The binder covers a helical patch on Doc toxin, the death on curing protein, here from Cyanophyceae. The patch mixes greasy side chains with acidic ones, so a good partner has to offer both oily surface and well-placed polar or positive groups. The binder is a nanobody, a single antibody domain that reaches its target mainly through three loops, CDR1 to CDR3.

Target, Doc toxin: MSQVSWLESALSDIQRHIETLQKSAPDAVDEFAEVIIHAGNSLETFPKRYPVVRQNSVIRKMPVPFGKYGYCLYYVVSDDDVLILQVMHGRESSPY
Starting nanobody: EVQLVESGGGLVQAGGSLRLSCVASGIDFDFDNVAWYRQPPGNERDWVATIVDGLIFYADSVKGRFTVSRDNAKNTLYLQMNSLEPEDTATYYCWDLRRKIWGQGTLVTVSS

Predicted starting complex, target first:
């Protein structure tokens, strides 16, 4: 099983999305946090099951269904480590 | 049957501190997927903080002033509230994300 770590940038993204949800759908904040964290931590098994963002990139993109547009986790895999870099809303521009 | 009971609320002056407790009555409870909420008088319930699998997230309005902690040996979740402001006046609830259980609430009143 791979060790999953969350970069501070990914945690900051989650916090930013929570603050957005608190304004628009406050009852969904807990569920969002649970869904996102559980999705990222699930990468401890079979972490290469999601595709790289483009040929010759090491960055992988995991879609996470939530709400109308969903979210995407961007991460890398190195040996026994998974490093989650960013968490982006489906309507945001890809950082990669 | 699991019940959550909050305590530690009361009247405090602005700038003061309080520590709230949420105790689970039941066996084999953990605080891995829990949240604190608050409901100001006459207003909607506001999210305060959430713990998911050891990661902790805070509302911007309380970040740096409030701290969540756990004591699993005592089956207790804590909310340490520092630098309290009148706008922190609310009934505070703990919430179990998995079991969908609210506590009964504990009232915090911050006077100027």
């Amino acid at each position: 099983m791979s060790q999953v770590s969350w970069l501070e940038s990914a945690l900051s993204d989650i916090q930013r999305h929570i603050e957005t949800l608190q304004k628009s759908a406050p009852d969904a904040v807990d569920e969002f946090a649970e869904v996102i964290i559980h999705a990222g931590n699930s990468l401890e098994t079979f972490p290469k099951r999601y595709p790289v963002v483009r040929q010759n990139s090491v960055i992988r993109k995991m879609p996470v269904p939530f709400g109308k547009y969903g979210y995407c986790l961007y991460y890398v895999v190195s040996d026994d480590d998974v490093l989650i870099l960013q968490v982006m809303h489906g309507r945001e521009s890809s950082p990669y | 049957e699991v019940q959550l009971v909050e305590s530690g609320g009361g009247l405090v002056q602005a700038g003061g501190s309080l520590r709230l407790s949420c105790v689970a009555s039941g066996i084999d409870f953990d605080f891995d997927n829990v949240a604190w909420y608050r409901q100001p008088p006459g207003n909607e319930r506001d999210w305060v903080a959430t713990i998911v699998d050891g990661l902790i997230f805070y509302a911007d309005s309380v970040k740096g002033r409030f701290t969540v902690s756990r004591d699993n040996a005592k089956n207790t979740l804590y909310l340490q509230m520092n630098s309290l402001e009148p706008e922190d006046t609310a009934t505070y609830y703990c919430w179990d994300l998995r079991r969908k259980i609210w506590g009964q609430g504990t009232l915090v009143t911050v006077s100027s």

Residues are numbered sequentially along each chain as shown, not by an antibody scheme. Every structure and every verdict on binding here comes out of a computer prediction; nothing is measured.

In the modelled starting complex, the binder's CDR2 does most of the greasy work. F57 lies against target residues L11, I14, I18 and I37; L55 covers W6, L11 and I37; V52 sits over A33, E34 and I37. From the framework, W47 covers I18, Q22 and V29, while Y37 hydrogen-bonds to D30. In CDR3, W95 also hydrogen-bonds to D30, and L97 leans on it. One awkward spot is D60, whose negative charge sits close to the target's E19. This starting design is the first baseline.

The first design carries Y58Q, in CDR2. The Y58Q variant's predicted grip on the target is looser than before. In the baseline, Y58 uses its backbone to hydrogen-bond to target Q15, a bond that does not depend directly on the side chain. The model finds no reliable placement for Q58, so the loss has no clear contact behind it; swapping an aromatic ring for a polar chain may be part of it. The baseline stays.

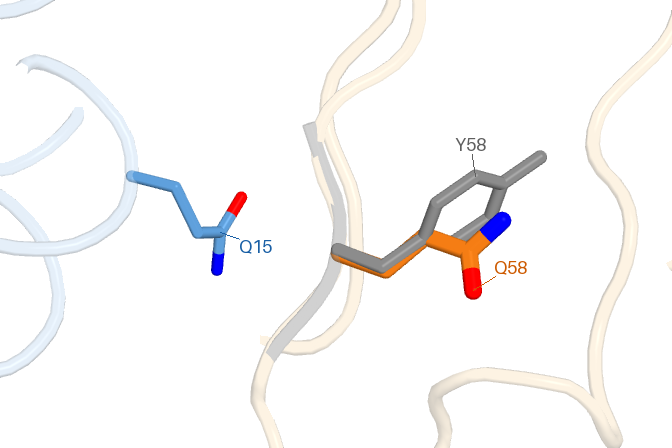
Close-up of Y58Q near target Q15, with the old side chain in gray, the new one in orange and the target in blue; the variant is laid onto the earlier design's pose. In every panel, a dashed line is a polar contact in that particular model; a bond that most other predictions lack is treated as absent in the text.

Next comes F57V, also in CDR2. For F57V, the model expects binding to fall sharply. F57 spreads over L11, I14, I18 and I37 of the target, and the variant's own pose is too uncertain to read. Valine is greasy too, but smaller, so it probably leaves part of that oily surface uncovered. The baseline stays.

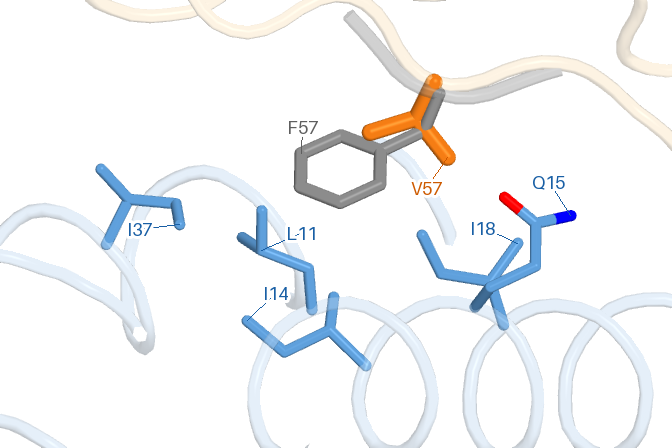
Close-up of F57V with target residues L11, I14, Q15, I18 and I37, the variant laid onto the earlier design's pose.

The third design combines F57H + A59G in CDR2 with L97T in CDR3. Bottom line on F57H + A59G + L97T: much poorer predicted binding. Before the change, F57 fills the greasy patch, A59 lies lightly against target Q15 and Q22, and L97 leans on D30. None of the three new residues is placed with confidence. A more polar histidine facing leucine and isoleucines is a likely handicap, but the replacements come together and their shares cannot be separated. The baseline stays.

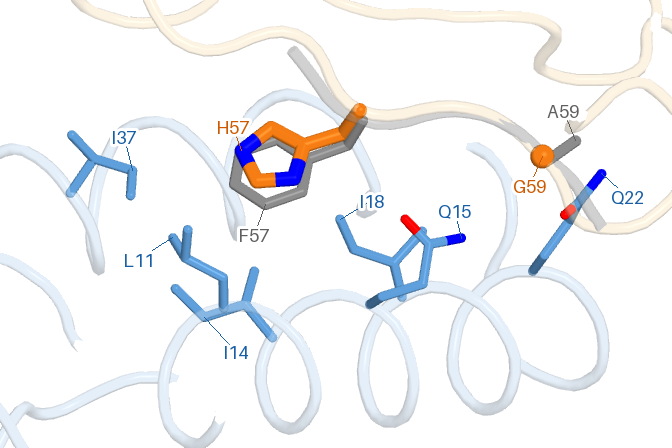
Close-up of F57H and A59G with target residues L11, I14, Q15, I18, Q22 and I37, the variant laid onto the earlier design's pose.

The next design joins N33R in CDR1 with L55I + Y58F in CDR2. Grafting N33R + L55I + Y58F onto the baseline improves its predicted grip on the target. N33 has only slight contact with target E34, whereas R33 forms a salt bridge with it. I55 keeps all of L55's contacts, and F58 keeps the backbone hydrogen bond to Q15. Elsewhere, the binder's K63 gains a salt bridge with E19, F57 trades L11 for A33, and W47 loses a backbone hydrogen bond to Q22. The added charge pairing probably helps, though the trio cannot be split. All three replacements are carried into the new baseline.

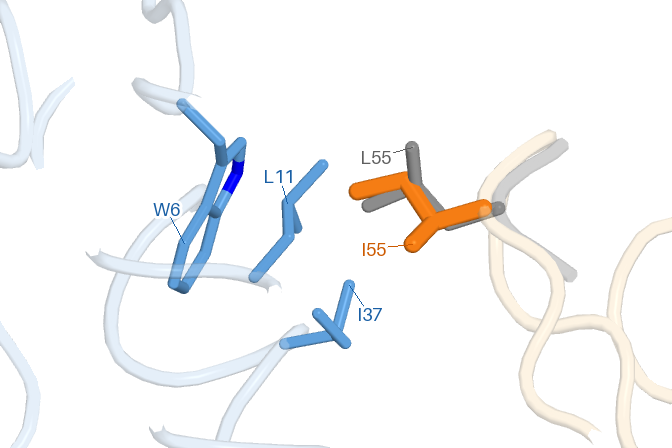
Close-up of L55I with target residues W6, L11 and I37.

On that baseline, D53N changes a CDR2 residue. As far as binding the target goes, D53N is predicted to be strongly detrimental. D53 hydrogen-bonds to target N41; N53 has no dependable modelled position. Asparagine is nearly the same size and can still hydrogen-bond, so the missing negative charge is the likeliest difference, though the contacts do not show why it matters so much. The baseline stays.

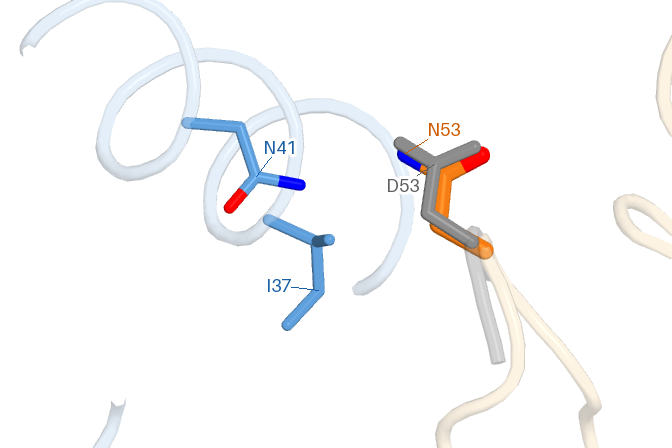
Close-up of D53N with target residues I37 and N41.

T50S trims a CDR2 side chain by one methyl group. Scoring T50S suggests far poorer binding to the target. Yet S50 keeps the hydrogen bond that T50 makes to D30, and no other listed contact changes. The contacts leave this result unexplained. The baseline stays.

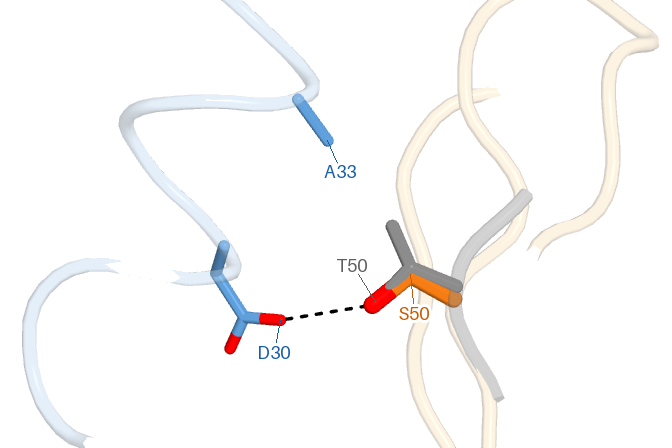
Close-up of T50S with target residues D30 and A33.

V52G, again in CDR2, removes a whole side chain. The V52G variant's predicted grip on the target is much looser than before. V52 sits against A33, E34 and I37, and the model gives no trustworthy position for G52. Glycine has no side chain to cover that surface, which probably accounts for much of the drop. The baseline stays.

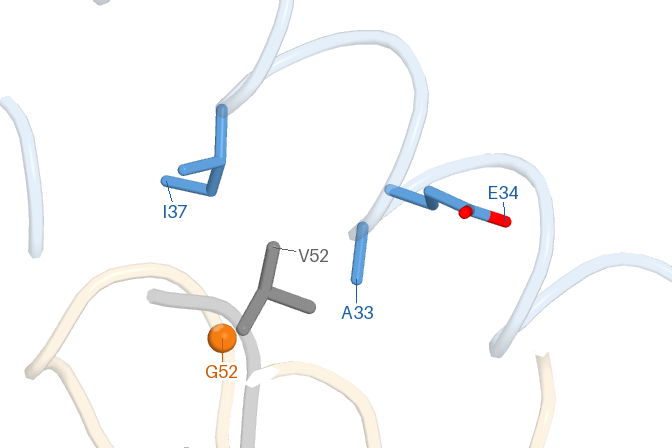
Close-up of V52G with target residues A33, E34 and I37, the variant laid onto the earlier design's pose.

The next design makes three CDR2 replacements, T50K + F58S + A59Q. For T50K + F58S + A59Q, the model expects binding to fall. K50 exchanges T50's hydrogen bond to D30 for a salt bridge, S58 keeps the backbone bond to Q15, and Q59 makes only light contact with Q15. Meanwhile Y37 comes away from D30, W47 from V29 and F57 from A33. The larger lysine may be disturbing its neighbours, but the three replacements are not separated. The baseline stays.

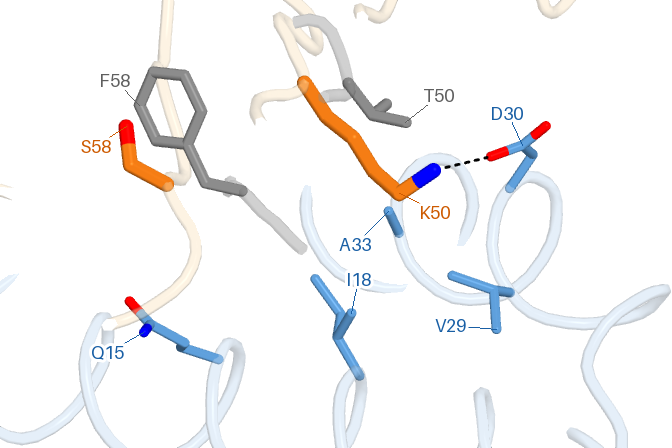
Close-up of T50K and F58S with target residues Q15, I18, V29, D30 and A33.

A59D alters the same CDR2 position by itself. Bottom line on A59D: much poorer predicted binding. A59 merely grazes target Q22, and D59 cannot be placed with confidence. The binder's D60 already sits near the target's E19, so another negative charge next door is probably unwelcome. The baseline stays.

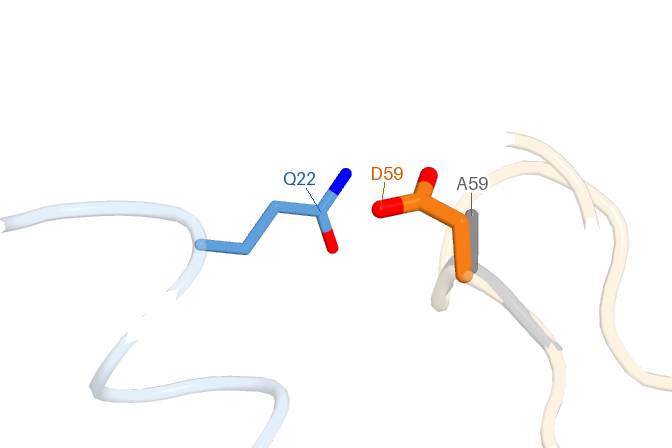
Close-up of A59D with target residue Q22, the variant laid onto the earlier design's pose.

A35K puts a long, positive side chain in CDR1. Grafting A35K onto the baseline greatly loosens its predicted grip on the target. A35 has slight contact with D30, and K35 has no reliable pose. Opposite charges alone would favor lysine beside D30, so the likelier trouble is size: a long chain where a very small one sat. The baseline stays.

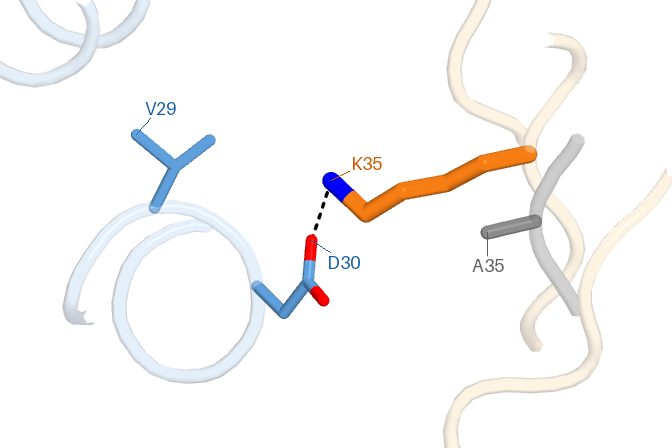
Close-up of A35K with target residues V29 and D30.

R33E reverses the charge at a CDR1 position. As far as binding the target goes, R33E is predicted to be strongly detrimental. R33 pairs with target E34. With glutamate there, the whole pose shifts: E33 now lies against L7 and E8 and hydrogen-bonds to S9 and to the backbone of E8 and S9. Repulsion between E33 and E34 would plausibly disfavor the old arrangement. The baseline stays.

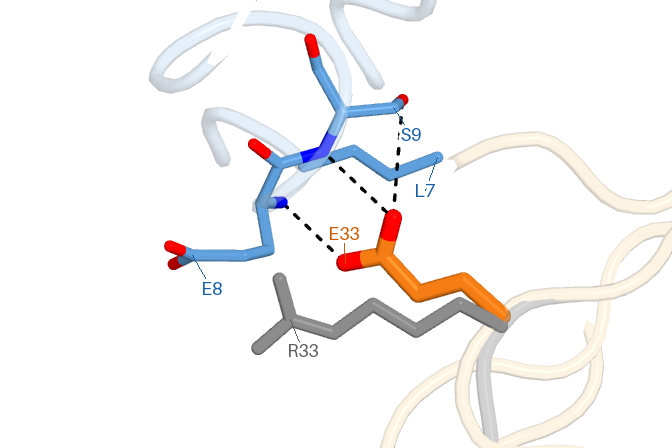
Close-up of R33E with target residues L7, E8 and S9, the old binder laid onto the new pose.

L97R changes one CDR3 residue from greasy to positively charged. Scoring L97R suggests far better binding to the target. L97 only leans on D30; R97 contacts both D30 and E34 and forms salt bridges with each. In exchange, R33 no longer lies against E34, and Y37 loses its contact and hydrogen bond with D30. A positive chain facing two acids is the probable reason for the gain. L97R is carried forward into the new baseline.

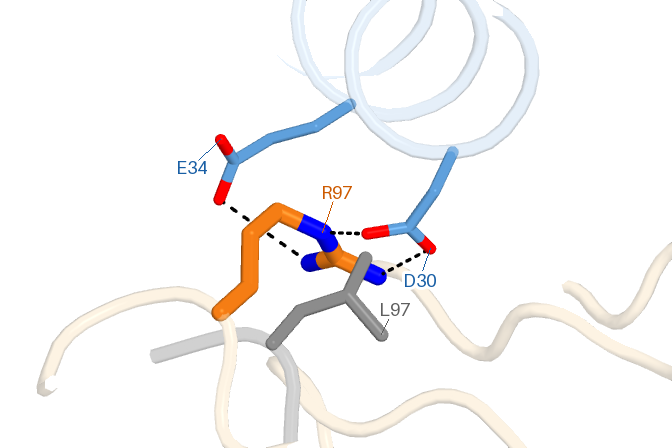
Close-up of L97R with target residues D30 and E34.

With R97 in place, A35R brings another arginine, this time in CDR1. The A35R variant's predicted grip on the target is much looser than before. R35 does form salt bridges with D30 and E34, but R97 loses its packing against D30. D60 gains a backbone hydrogen bond to Q22, and K63 gains contact with Q15. A second bulky, positive chain probably crowds acids that R97 already serves. The baseline stays.

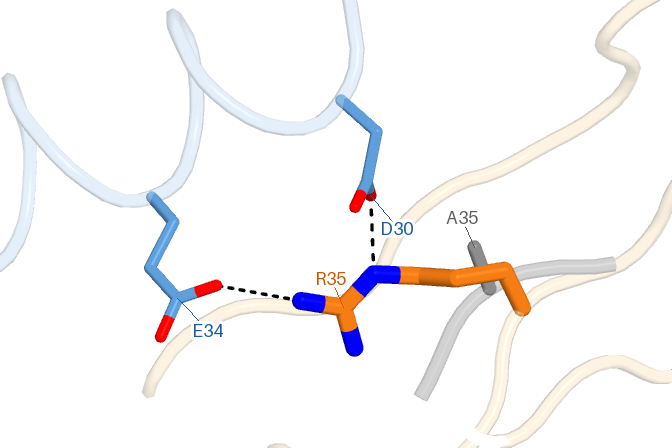
Close-up of A35R with target residues D30 and E34.

The next design pairs R33S in CDR1 with V52P + D53Q in CDR2. For R33S + V52P + D53Q, the model expects binding to fall. In this baseline R33 has light contact with E34 and H38, while S33 only grazes D30. P52 keeps V52's contacts with A33, E34 and I37. Q53 still reaches I37 and N41 but loses the hydrogen bond D53 makes to H38, and F57 leaves A33. Losing two charged side chains may hurt, though no single replacement can be blamed. The baseline stays.

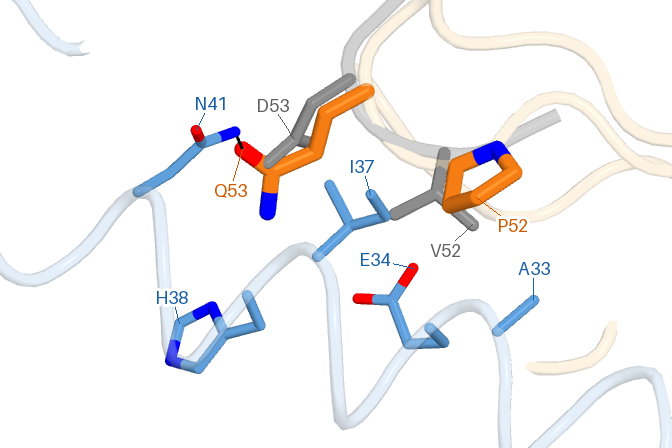
Close-up of V52P and D53Q with target residues A33, E34, I37, H38 and N41.

T50R places a large, positive residue in CDR2. Bottom line on T50R: much poorer predicted binding. R50 gains a salt bridge with D30 and contact with V29, but W47 loses V29, D53 loses its hydrogen bond to N41, and F57 loses A33. The bulk of arginine seems to cost more than its charge returns. The baseline stays.

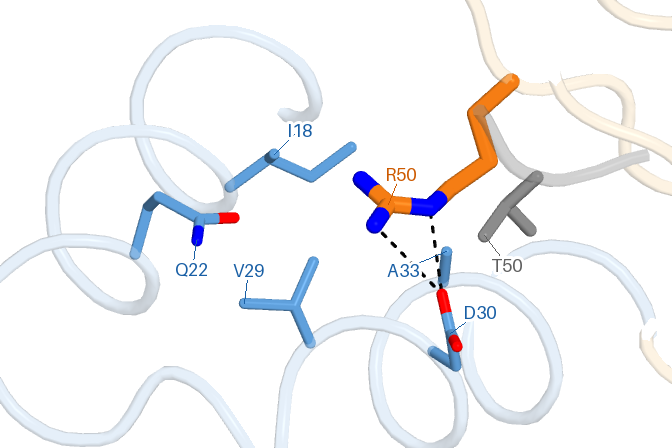
Close-up of T50R with target residues I18, Q22, V29, D30 and A33.

T50S is now tried again, on a baseline that differs from its earlier one only by R97. Grafting T50S onto the baseline improves its predicted grip on the target. As before, the hydrogen bond to D30 survives and no other listed contact changes. The verdict therefore depends on the company S50 keeps, but the contacts do not reveal how. T50S is carried forward.

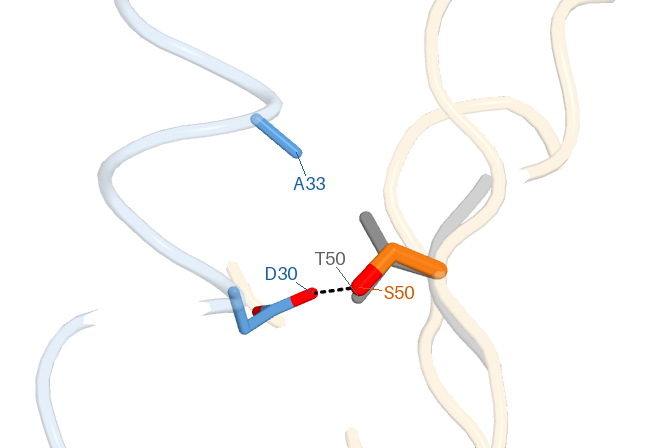
Close-up of T50S with target residues D30 and A33, on the baseline that carries R97.

R97H revisits CDR3. As far as binding the target goes, R97H is predicted to be strongly detrimental. H97 lies against D30, E31 and E34, yet both salt bridges are gone. R33 regains contact with E34 and W95 a hydrogen bond to D30, without making up the difference. Histidine's weaker, less dependable positive charge is a likely reason. The baseline stays.

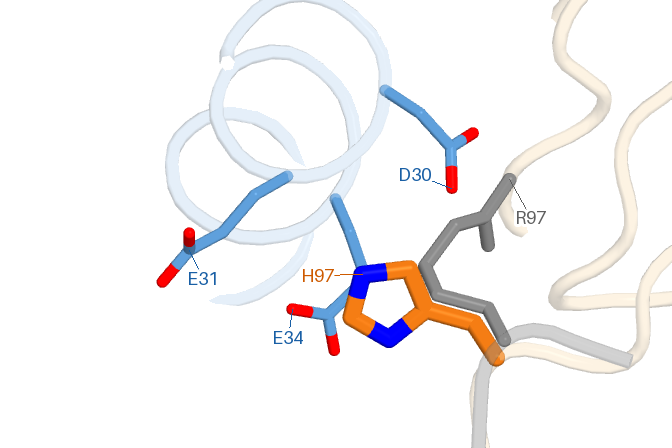
Close-up of R97H with target residues D30, E31 and E34.

Another CDR2 trio follows: D53Y + F57L + A59I. Scoring D53Y + F57L + A59I suggests far poorer binding to the target. Y53 hydrogen-bonds to E34 and touches I37 and H38, but D53's bonds to H38 and N41 are lost. L57 holds only I14 and I18, giving up A33 and I37, while I59 gains Q22. Y37 and W95 also pick up contacts with D30. Leucine's smaller greasy surface probably contributes, but the trio is not separable. The baseline stays.

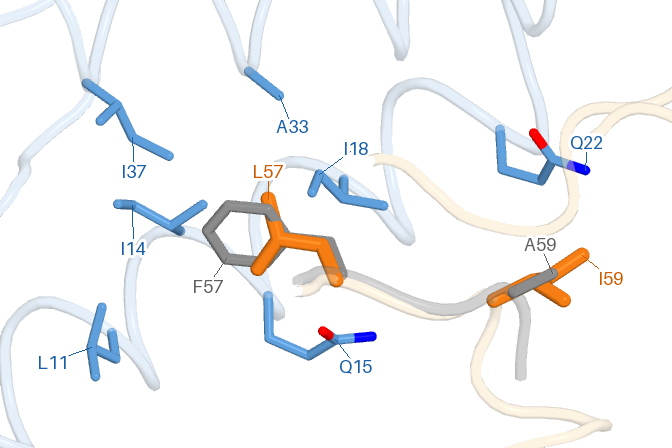
Close-up of F57L and A59I with target residues L11, I14, Q15, I18, Q22, A33 and I37.

R97Y puts an aromatic residue at the CDR3 position. The R97Y variant's predicted grip on the target is much looser than before. R97 bridges to D30 and E34; Y97 has no dependable pose. Tyrosine can hydrogen-bond but carries no positive charge to balance the two acids, a probable cause of the loss. The baseline stays.

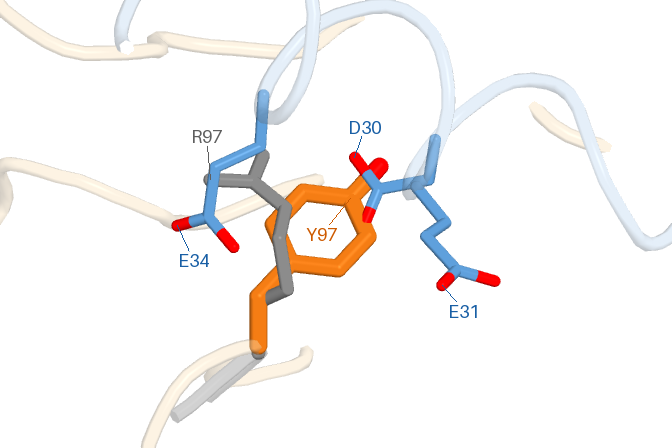
Close-up of R97Y with target residues D30, E31 and E34, the variant laid onto the earlier design's pose.

The best design overall is therefore the baseline with N33R, T50S, L55I, Y58F and L97R, predicted to bind far better than the starting nanobody.

Final nanobody: EVQLVESGGGLVQAGGSLRLSCVASGIDFDFDRVAWYRQPPGNERDWVASIVDGIIFFADSVKGRFTVSRDNAKNTLYLQMNSLEPEDTATYYCWDRRRKIWGQGTLVTVSS

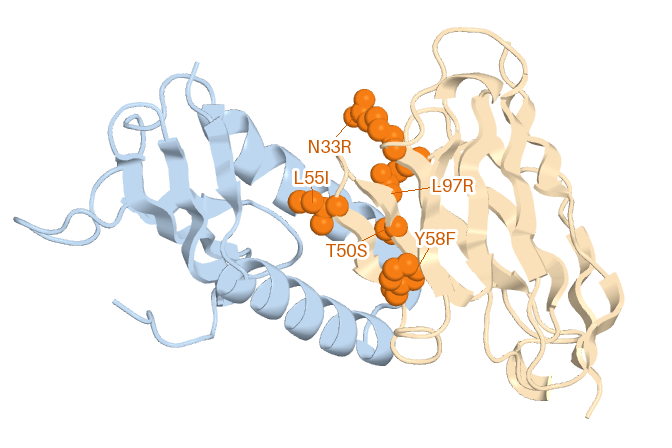
The whole final complex, with the target in pale blue, the binder in pale orange and the side chains that differ from the start as orange spheres.

What this target wants, as far as the predictions favor anything, is a greasy CDR2 flanked by well-placed charge. Position 97 has the clearest message: arginine, facing the target's D30 and E34, outdoes leucine, histidine and tyrosine. Position 33 also favors arginine, near E34; glutamate there shifts the pose, while serine fails only in company.

At position 57, phenylalanine suits the patch of I14, I18, A33 and I37. Valine alone loses badly, and histidine and leucine sit in losing groups. Position 52 needs a side chain over A33, E34 and I37: glycine fails, and proline keeps the contacts but is untested alone. Aspartate at 53 is worth keeping for H38 and N41. Isoleucine at 55 and phenylalanine at 58 arrive in a favorable group, so their own worth is unproven, though glutamine at 58 does look worse than tyrosine.

Small residues are the safer choice at 35, 50 and 59. Long positive chains at 35 and 50 lose even when they reach an acid, although the lysine at 50 is tested only in a group. Serine at 50 is favored only once R97 is present. Aspartate at 59 is to be avoided. The wider lesson is that positive charge pays at particular positions, not wherever an acid is within reach, and that a replacement rejected on one baseline can deserve a second look on another.